Tuning a nanobody against a DUF2513 domain-containing protein

The target is a DUF2513 domain-containing protein from Pseudoramibacter: MKLNNDCVRDILLCIEGLSFGQTLEIPDLLNAYPQYSEDELTYTCLKLSEANLIECQIYTYINMSVPGISRIMDLTSEGHQFINKIRDKTVWAKIKSKLPEAVINSIPALIQAINSLAMK

The starting nanobody, numbered sequentially along its chain, is the first reference: QVQLQESGGGLVQAGGSLRLSCAASGSKVGVSTLGWYRQAPGKQRELLASIAGGGSTNYADSVKDRFTISRDNAKNTVYLQINSLKPEDTAVYYCNSRYKYSDDEEEEYWGQGTQVTVSS

Predicted structure:
Amino acid sequence: MKLNNDCVRDILLCIEGLSFGQTLEIPDLLNAYPQYSEDELTYTCLKLSEANLIECQIYTYINMSVPGISRIMDLTSEGHQFINKIRDKTVWAKIKSKLPEAVINSIPALIQAINSLAMK
Amino acid sequence: QVQLQESGGGLVQAGGSLRLSCAASGSKVGVSTLGWYRQAPGKQRELLASIAGGGSTNYADSVKDRFTISRDNAKNTVYLQINSLKPEDTAVYYCNSRYKYSDDEEEEYWGQGTQVTVSS
């Protein structure tokens, strides 16, 4: 599945908007952003967790082909730093117009590309 | 359990405006997709506008330039501003709430409706 950078940003913004002690489940994201499928939201959350931008509980049963997410809890410190660079919609639109297509499949590569663009 | 209470309907002259309100209460209403439908006598109920939990909106082409949907999540209330009213807009206006548990499973709730009557 290809990474959707708008889905990345939307999930991060949704988690940032939580009050302390509140959590999300995948259905909450599905209803907040109905343009994304359950699979795309789950995939994106797994990649964000793998890149250490969010904290979530992941579960696996013997018969599962991919991990599930039981709960999405918070942004990490890295997650907060990342969302600060892309929160503004006008800034985000400019960043997207300059991203190489080869970057869109990796959260670490996306972070590096955004950091390079922000320094210019 | 979700409860939806419409208000703001009534009699109005052609060219006038009304603001319909729908107070929502119950589980998950803060992230649910809220919408407005209408049904004229002898016609099918039609979607006018919807607003997702994340704020994205959708409008029927027939009302796109005259109607505006908005929500206030602090009050769990969805609004429909209806401008430049025509006699053809005479109908019962219904509030709707939808919550998806997955791509294939959702719950739907309806309000009792509020009458809008447009005189020439």

Every structure here is predicted, and every binding outcome is computed from those structures rather than measured.

Q: What happens with G54L, in the binder's CDR2?

A: Predicted affinity is essentially unchanged, and the reference stays. G54 makes a backbone-to-backbone hydrogen bond with target A32. Leucine loses that bond but rests against target A32 and Y33, so the new nonpolar contact may roughly repay the loss.

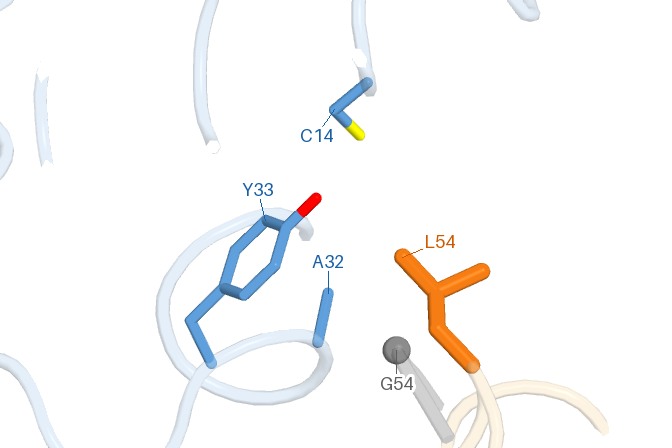
G54L beside target C14, A32 and Y33, with the old side chain gray, the new one orange and target residues blue. These views use one predicted model apiece and draw its polar contacts as dashes; the discussion ignores those that don't recur across predictions.

Q: How does the CDR2 double mutant G53N and G54D fare?

A: It is predicted to weaken binding. In the reference, G53 grazes target N31 and A32, while G54 bonds to the A32 backbone. The mutant has no reliable modelled placement, so its contacts are unknown. Replacing adjacent glycines may restrict the loop's shape, but neither mutation can be singled out.

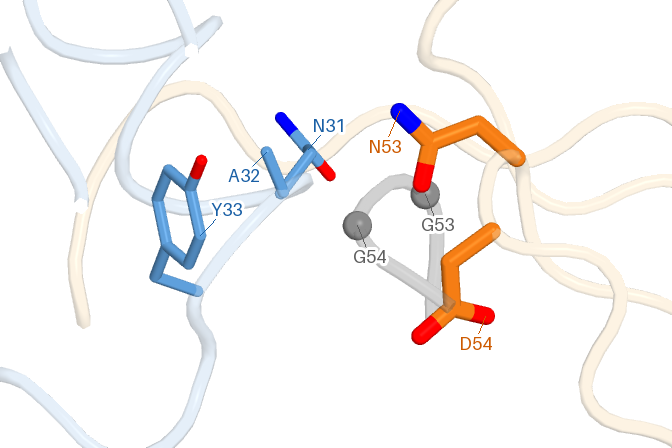
G53N and G54D with target N31, A32 and Y33.

Q: What about K28W in CDR1 together with Y101F in CDR3?

A: The calculation disfavors this pair and cannot place the mutant with confidence. Binder K28 forms a salt bridge with target D28, which uncharged tryptophan cannot reproduce. Binder Y101 only brushes target P27, so the lost charge is the likelier cause, though it is not tested alone.

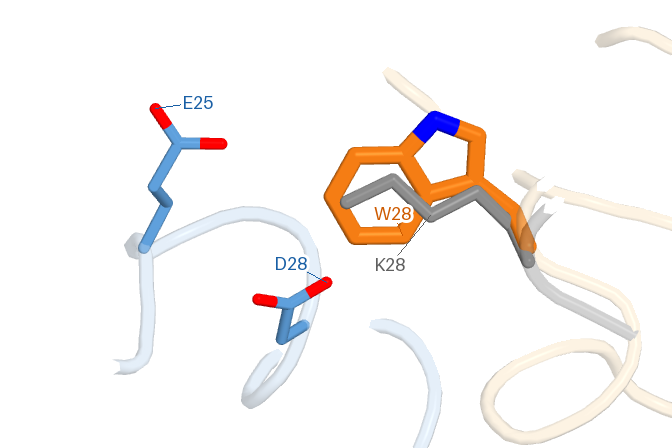
K28W laid onto the reference pose, with target E25 and D28.

Q: Suppose G54D is paired with S102K in CDR3?

A: The combination is expected to reduce affinity. Originally, G54 bonds to the target's A32 backbone and S102 lies at the fringe of target L30 and E38. Lysine might seem a good partner for that glutamate, but no dependable pose emerges. Both mutants containing G54D fare poorly, which casts suspicion on the aspartate without isolating it.

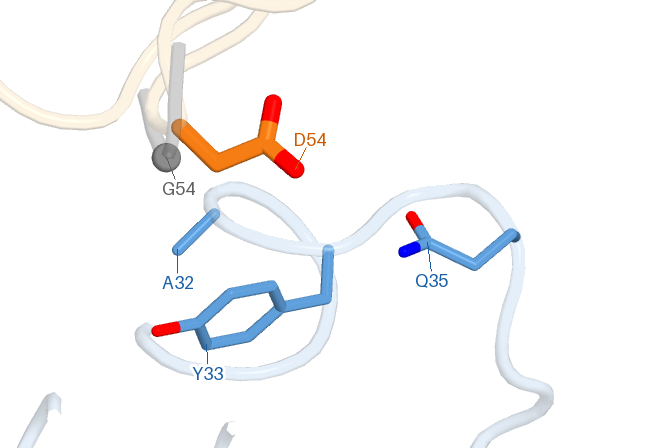
G54D with target A32, Y33 and Q35.

Q: What does G54S do on its own?

A: It leaves predicted binding about where it was. Serine keeps the backbone bond with target A32, adds a hydrogen bond to that same backbone and sits against target A32 and Y33. Glycine therefore seems dispensable here, yet the added contacts bring no clear gain, and the reference keeps G54.

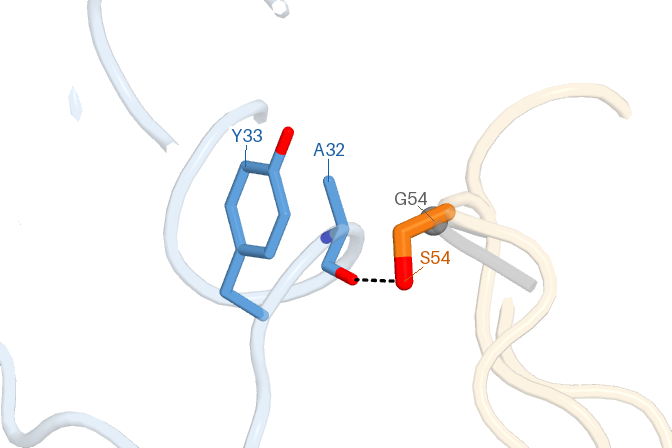
G54S with target A32 and Y33.

Q: How does G53M in CDR2 combine with Y99H in CDR3?

A: Binding is predicted to weaken, and the mutant's position on the target is uncertain. Binder Y99 lies against target P27 and N31 and hydrogen bonds to target D28. Histidine is shorter and may fit differently, while methionine adds bulk where G53 just reaches target N31 and A32. Either could be responsible.

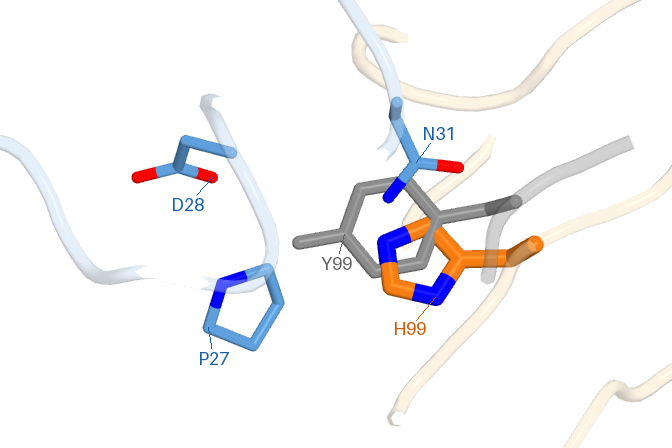
Y99H with target P27, D28 and N31.

Q: What is the effect of R98M in CDR3?

A: The calculation shows no real preference, so the reference stands. Arginine and methionine both make only glancing contact with target N31, suggesting that the positive charge contributes little. Binder G53 gains a backbone-to-backbone hydrogen bond with target N31, without an evident benefit.

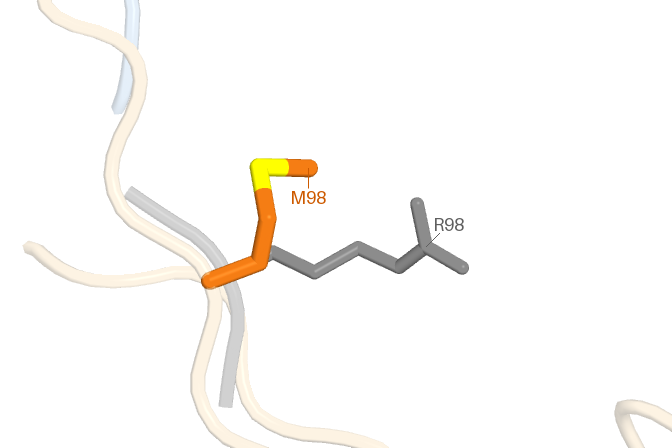
R98M, with no target residue close enough to be drawn.

Q: What follows from G54T in CDR2 plus D103G in CDR3?

A: This mutant is disfavored by the calculation, with no trustworthy pose to inspect. Binder D103 touches target E38 and hydrogen bonds to its backbone, although this brings like charges together. Glycine removes the repulsion along with the side chain. Threonine, branched close to the backbone, might also disturb the bond from position 54 to target A32. These effects cannot be separated.

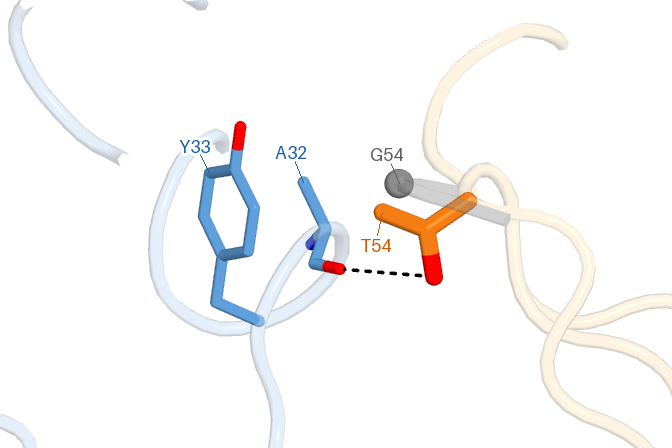
G54T with target A32 and Y33.

Q: And if CDR3 takes two glutamines, Y99Q and D103Q?

A: Expected affinity hardly moves, and the reference is retained. Q99 gives up tyrosine's contacts with target P27 and D28 and only skims N31. Q103 loses the hydrogen bond to target E38, but also the charge repulsion, and lightly touches L30 and E38.

Elsewhere, binder V31 gains a backbone bond with target A32, and binder K100 shifts its packing from target L30 to N31. Gains and losses may cancel. Neither Y99 nor D103 appears indispensable.

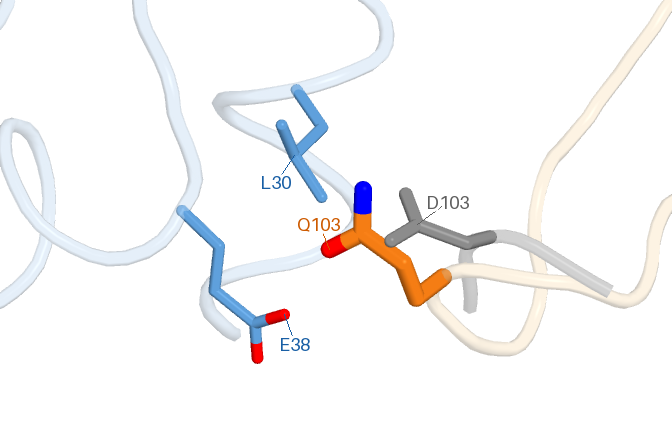
D103Q with target L30 and E38, the old binder laid onto the new pose.

Q: Where do K28Q in CDR1 and S102F in CDR3 lead?

A: They are expected to reduce affinity, and the modelled complex is unreliable. Glutamine can hydrogen bond but cannot replace binder K28's salt bridge with target D28. Phenylalanine puts a ring where S102 scarcely meets target L30 and E38. Both mutants that remove K28 are disfavored, suggesting its charge matters, though each carries another mutation.

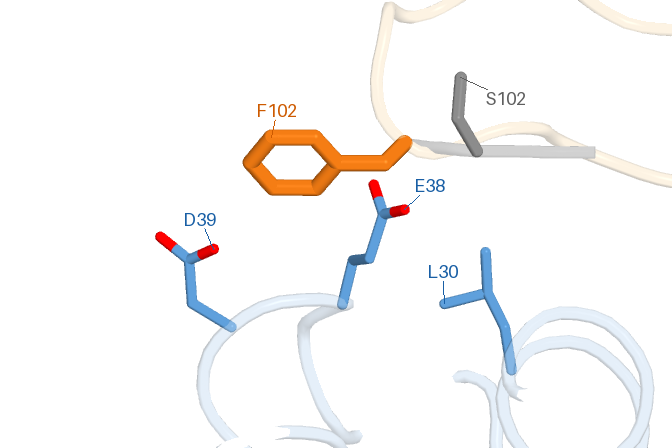
S102F laid onto the reference pose, with target L30, E38 and D39.

Q: What comes of Y101L in CDR3?

A: No appreciable change in binding is predicted, and Y101 stays. Leucine, like tyrosine, only brushes target P27. This peripheral position seems to need neither a ring nor a hydroxyl, which fits the suspicion that K28W was the costly partner of Y101F.

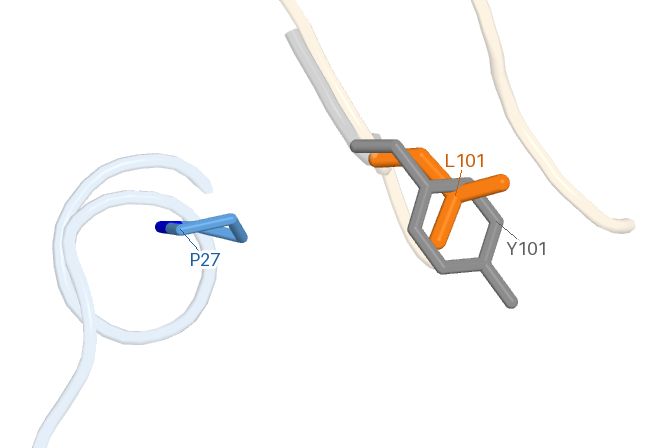
Y101L with target P27.

Q: How do Y99E and Y101M behave together in CDR3?

A: The pair is predicted to weaken binding and yields no convincing pose. Glutamate replaces the ring lying on target P27 and N31 and could bring a negative charge near target D28. Since position 101 accepts leucine and makes little contact, repulsion at position 99 is a plausible explanation, though unproven.

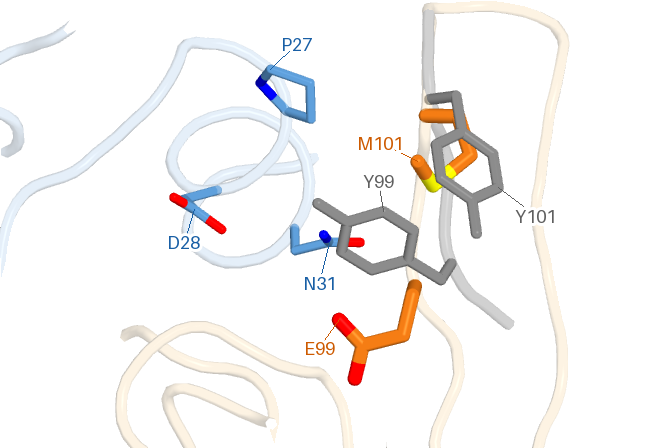
Y99E and Y101M with target P27, D28 and N31.

Q: What happens when CDR3 receives Y99S and K100W?

A: The calculation disfavors the mutant and leaves its placement in doubt. Serine is much shorter than the tyrosine that reaches target P27, D28 and N31. Binder K100 rests on target L30 and bonds through its backbone to N31, an arrangement that bulky tryptophan might upset. Because Y99 is replaceable in the glutamine mutant, its loss need not be the whole explanation.

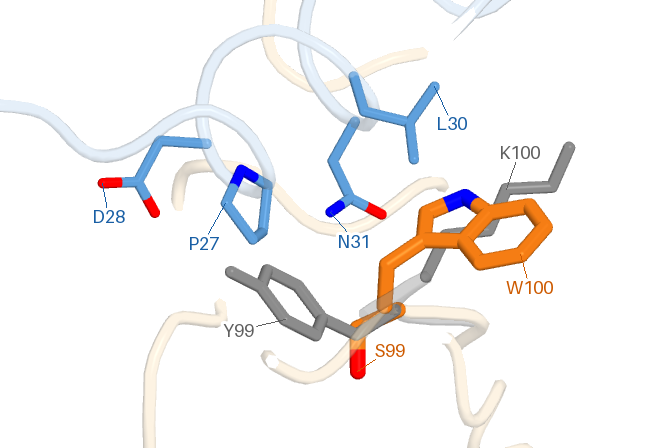
K100W and Y99S laid onto the reference pose, with target P27, D28, L30 and N31.

Q: What does the single mutation G54K do in CDR2?

A: It is expected to reduce affinity. Where glycine bonds to the target's A32 backbone, lysine gives no credible pose. Leucine and serine are tolerated, so merely having a side chain is not the problem. Together with the aspartate mutants, this suggests that charge is unwelcome beside target A32 and Y33, although lysine's length may also matter.

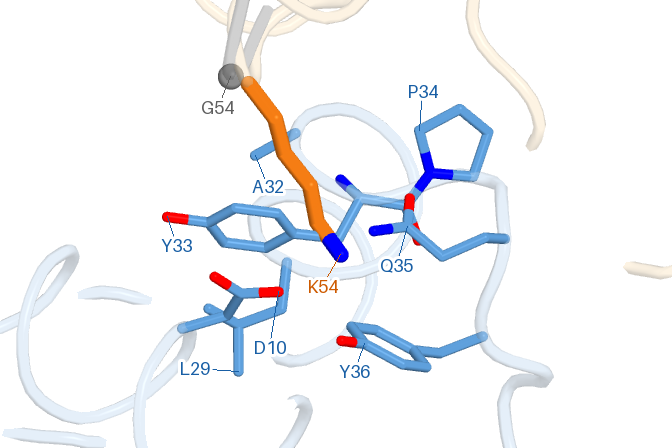
G54K laid onto the reference pose, with nearby target residues including A32, Y33, P34 and Q35.

Q: How does S56F in CDR2 work with R98T in CDR3?

A: This mutant is predicted to strengthen binding and becomes the reference, carrying both mutations forward. Their own contacts do not explain why: neither serine nor phenylalanine at 56 touches the target consistently, and T98, like arginine, only grazes target N31.

The differences lie elsewhere. Binder V31 now packs against target A32 and forms a backbone bond with it, binder D103 no longer sits close to the like charge of target E38, and binder K100 leaves target L30. The nanobody may settle a little differently, but neither mutation can take the credit alone.

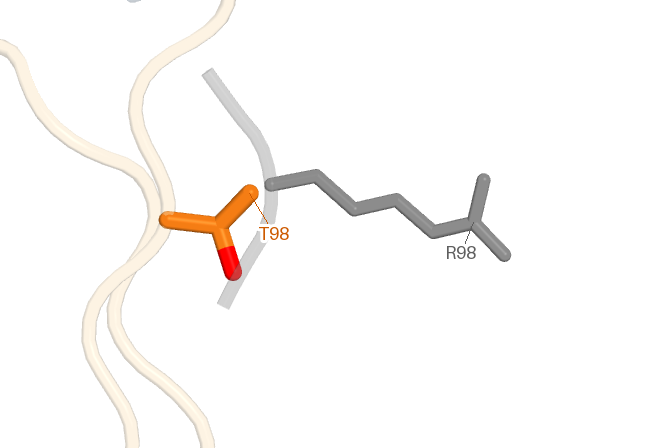
R98T, with no target residue close enough to be drawn.

Q: On this reference, what is the effect of V31F in CDR1?

A: It is expected to enhance affinity greatly, and the mutant becomes the reference. Valine lies against target D28 and A32. Phenylalanine keeps the D28 contact and the backbone bond to A32, and gives up the A32 packing while reaching target C14, in a helix, and L24, in a loop. The larger ring probably covers a hydrophobic patch that valine is too short to reach. As the only mutation, it accounts for the gain.

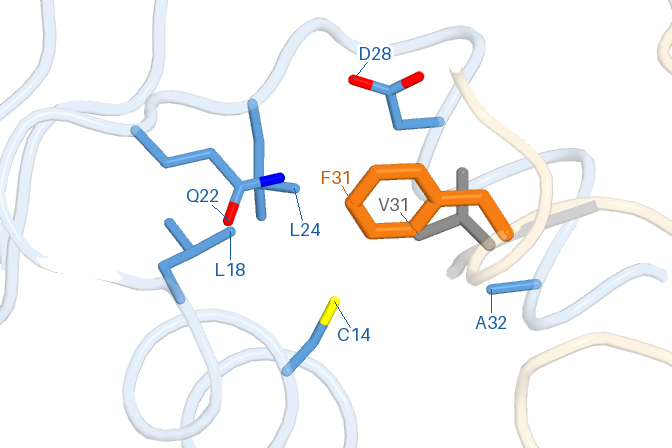
V31F with target C14, L18, Q22, L24, D28 and A32.

Q: What do G30F in CDR1 and S102Y in CDR3 do?

A: The pair is favored by the calculation, and both mutations are kept. Neither G30 nor S102 has a persistent target contact in the reference. Binder F30 now rests on target A32, while Y102 lies against target P27 and E38 and hydrogen bonds to E38. Binder F31 trades its backbone bond with target A32 for packing against it.

Tyrosine plausibly suits this spot by offering a ring to the proline and a hydroxyl to the glutamate. The earlier S102F mutant also carried K28Q on a different reference, so it cannot show that the hydroxyl is required. The shares of G30F and S102Y remain unresolved.

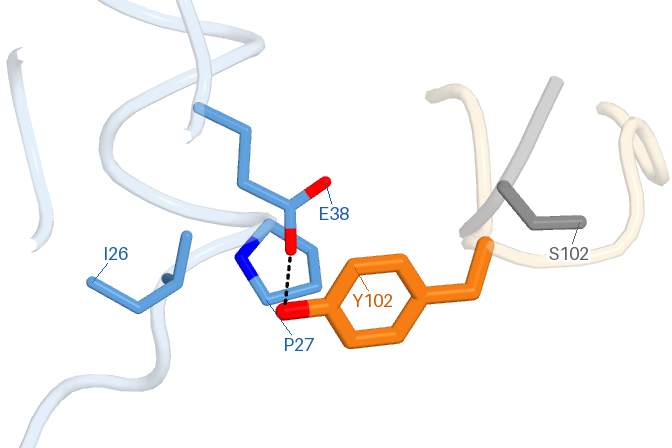
S102Y with target I26, P27 and E38.

The best design overall combines G30F, V31F, S56F, R98T and S102Y. It has a confidently modelled interface and is predicted to bind far more strongly than the starting nanobody.

Its sequence is: QVQLQESGGGLVQAGGSLRLSCAASGSKVFFSTLGWYRQAPGKQRELLASIAGGGFTNYADSVKDRFTISRDNAKNTVYLQINSLKPEDTAVYYCNSTYKYYDDEEEEYWGQGTQVTVSS

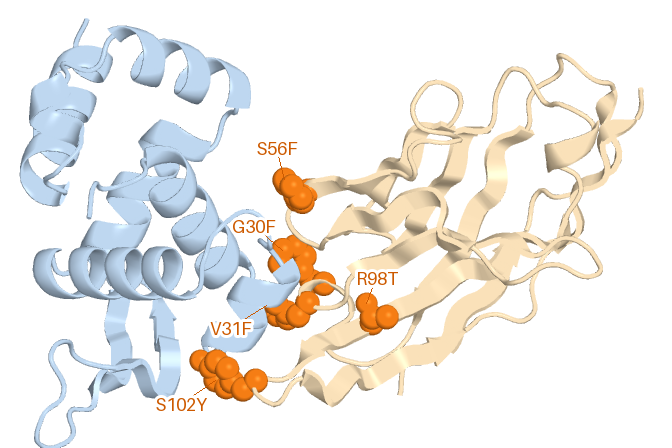
The whole final complex, with the target pale blue, the binder pale orange and the side chains that differ from the start as orange spheres.

For this target, the predictions favor aromatic side chains spread along the helical surface from P27 to A32 and its surroundings. The clearest preference is for phenylalanine at binder position 31, covering target C14, L24, D28 and A32. In the final model, binder F30 also rests on target A32, while binder A52 meets target A32 and P34, and F56 now lies against the loop residues P34 and Q35. The evidence for F30, F56, T98 and Y102 comes only from paired mutations.

Polar contacts accompany this packing. The predictions favor keeping a positive charge at binder position 28, opposite target D28, and a ring able to hydrogen bond at 102, beside target P27 and E38. Binder Y99 packs along target P27, D28 and N31 and bonds to D28, although glutamine is tolerated there alongside D103Q. The backbones of binder G54 and K100 bond to target A32 and N31, respectively.

Position 54 accepts glycine, serine or leucine, and position 101 accepts leucine as well as tyrosine. The calculations argue against lysine at 54. Less directly, through double mutants, they caution against aspartate or threonine at 54, enlarging G53, removing K28's charge, putting tryptophan at 100, or placing an acid at 99 near the target's own D28.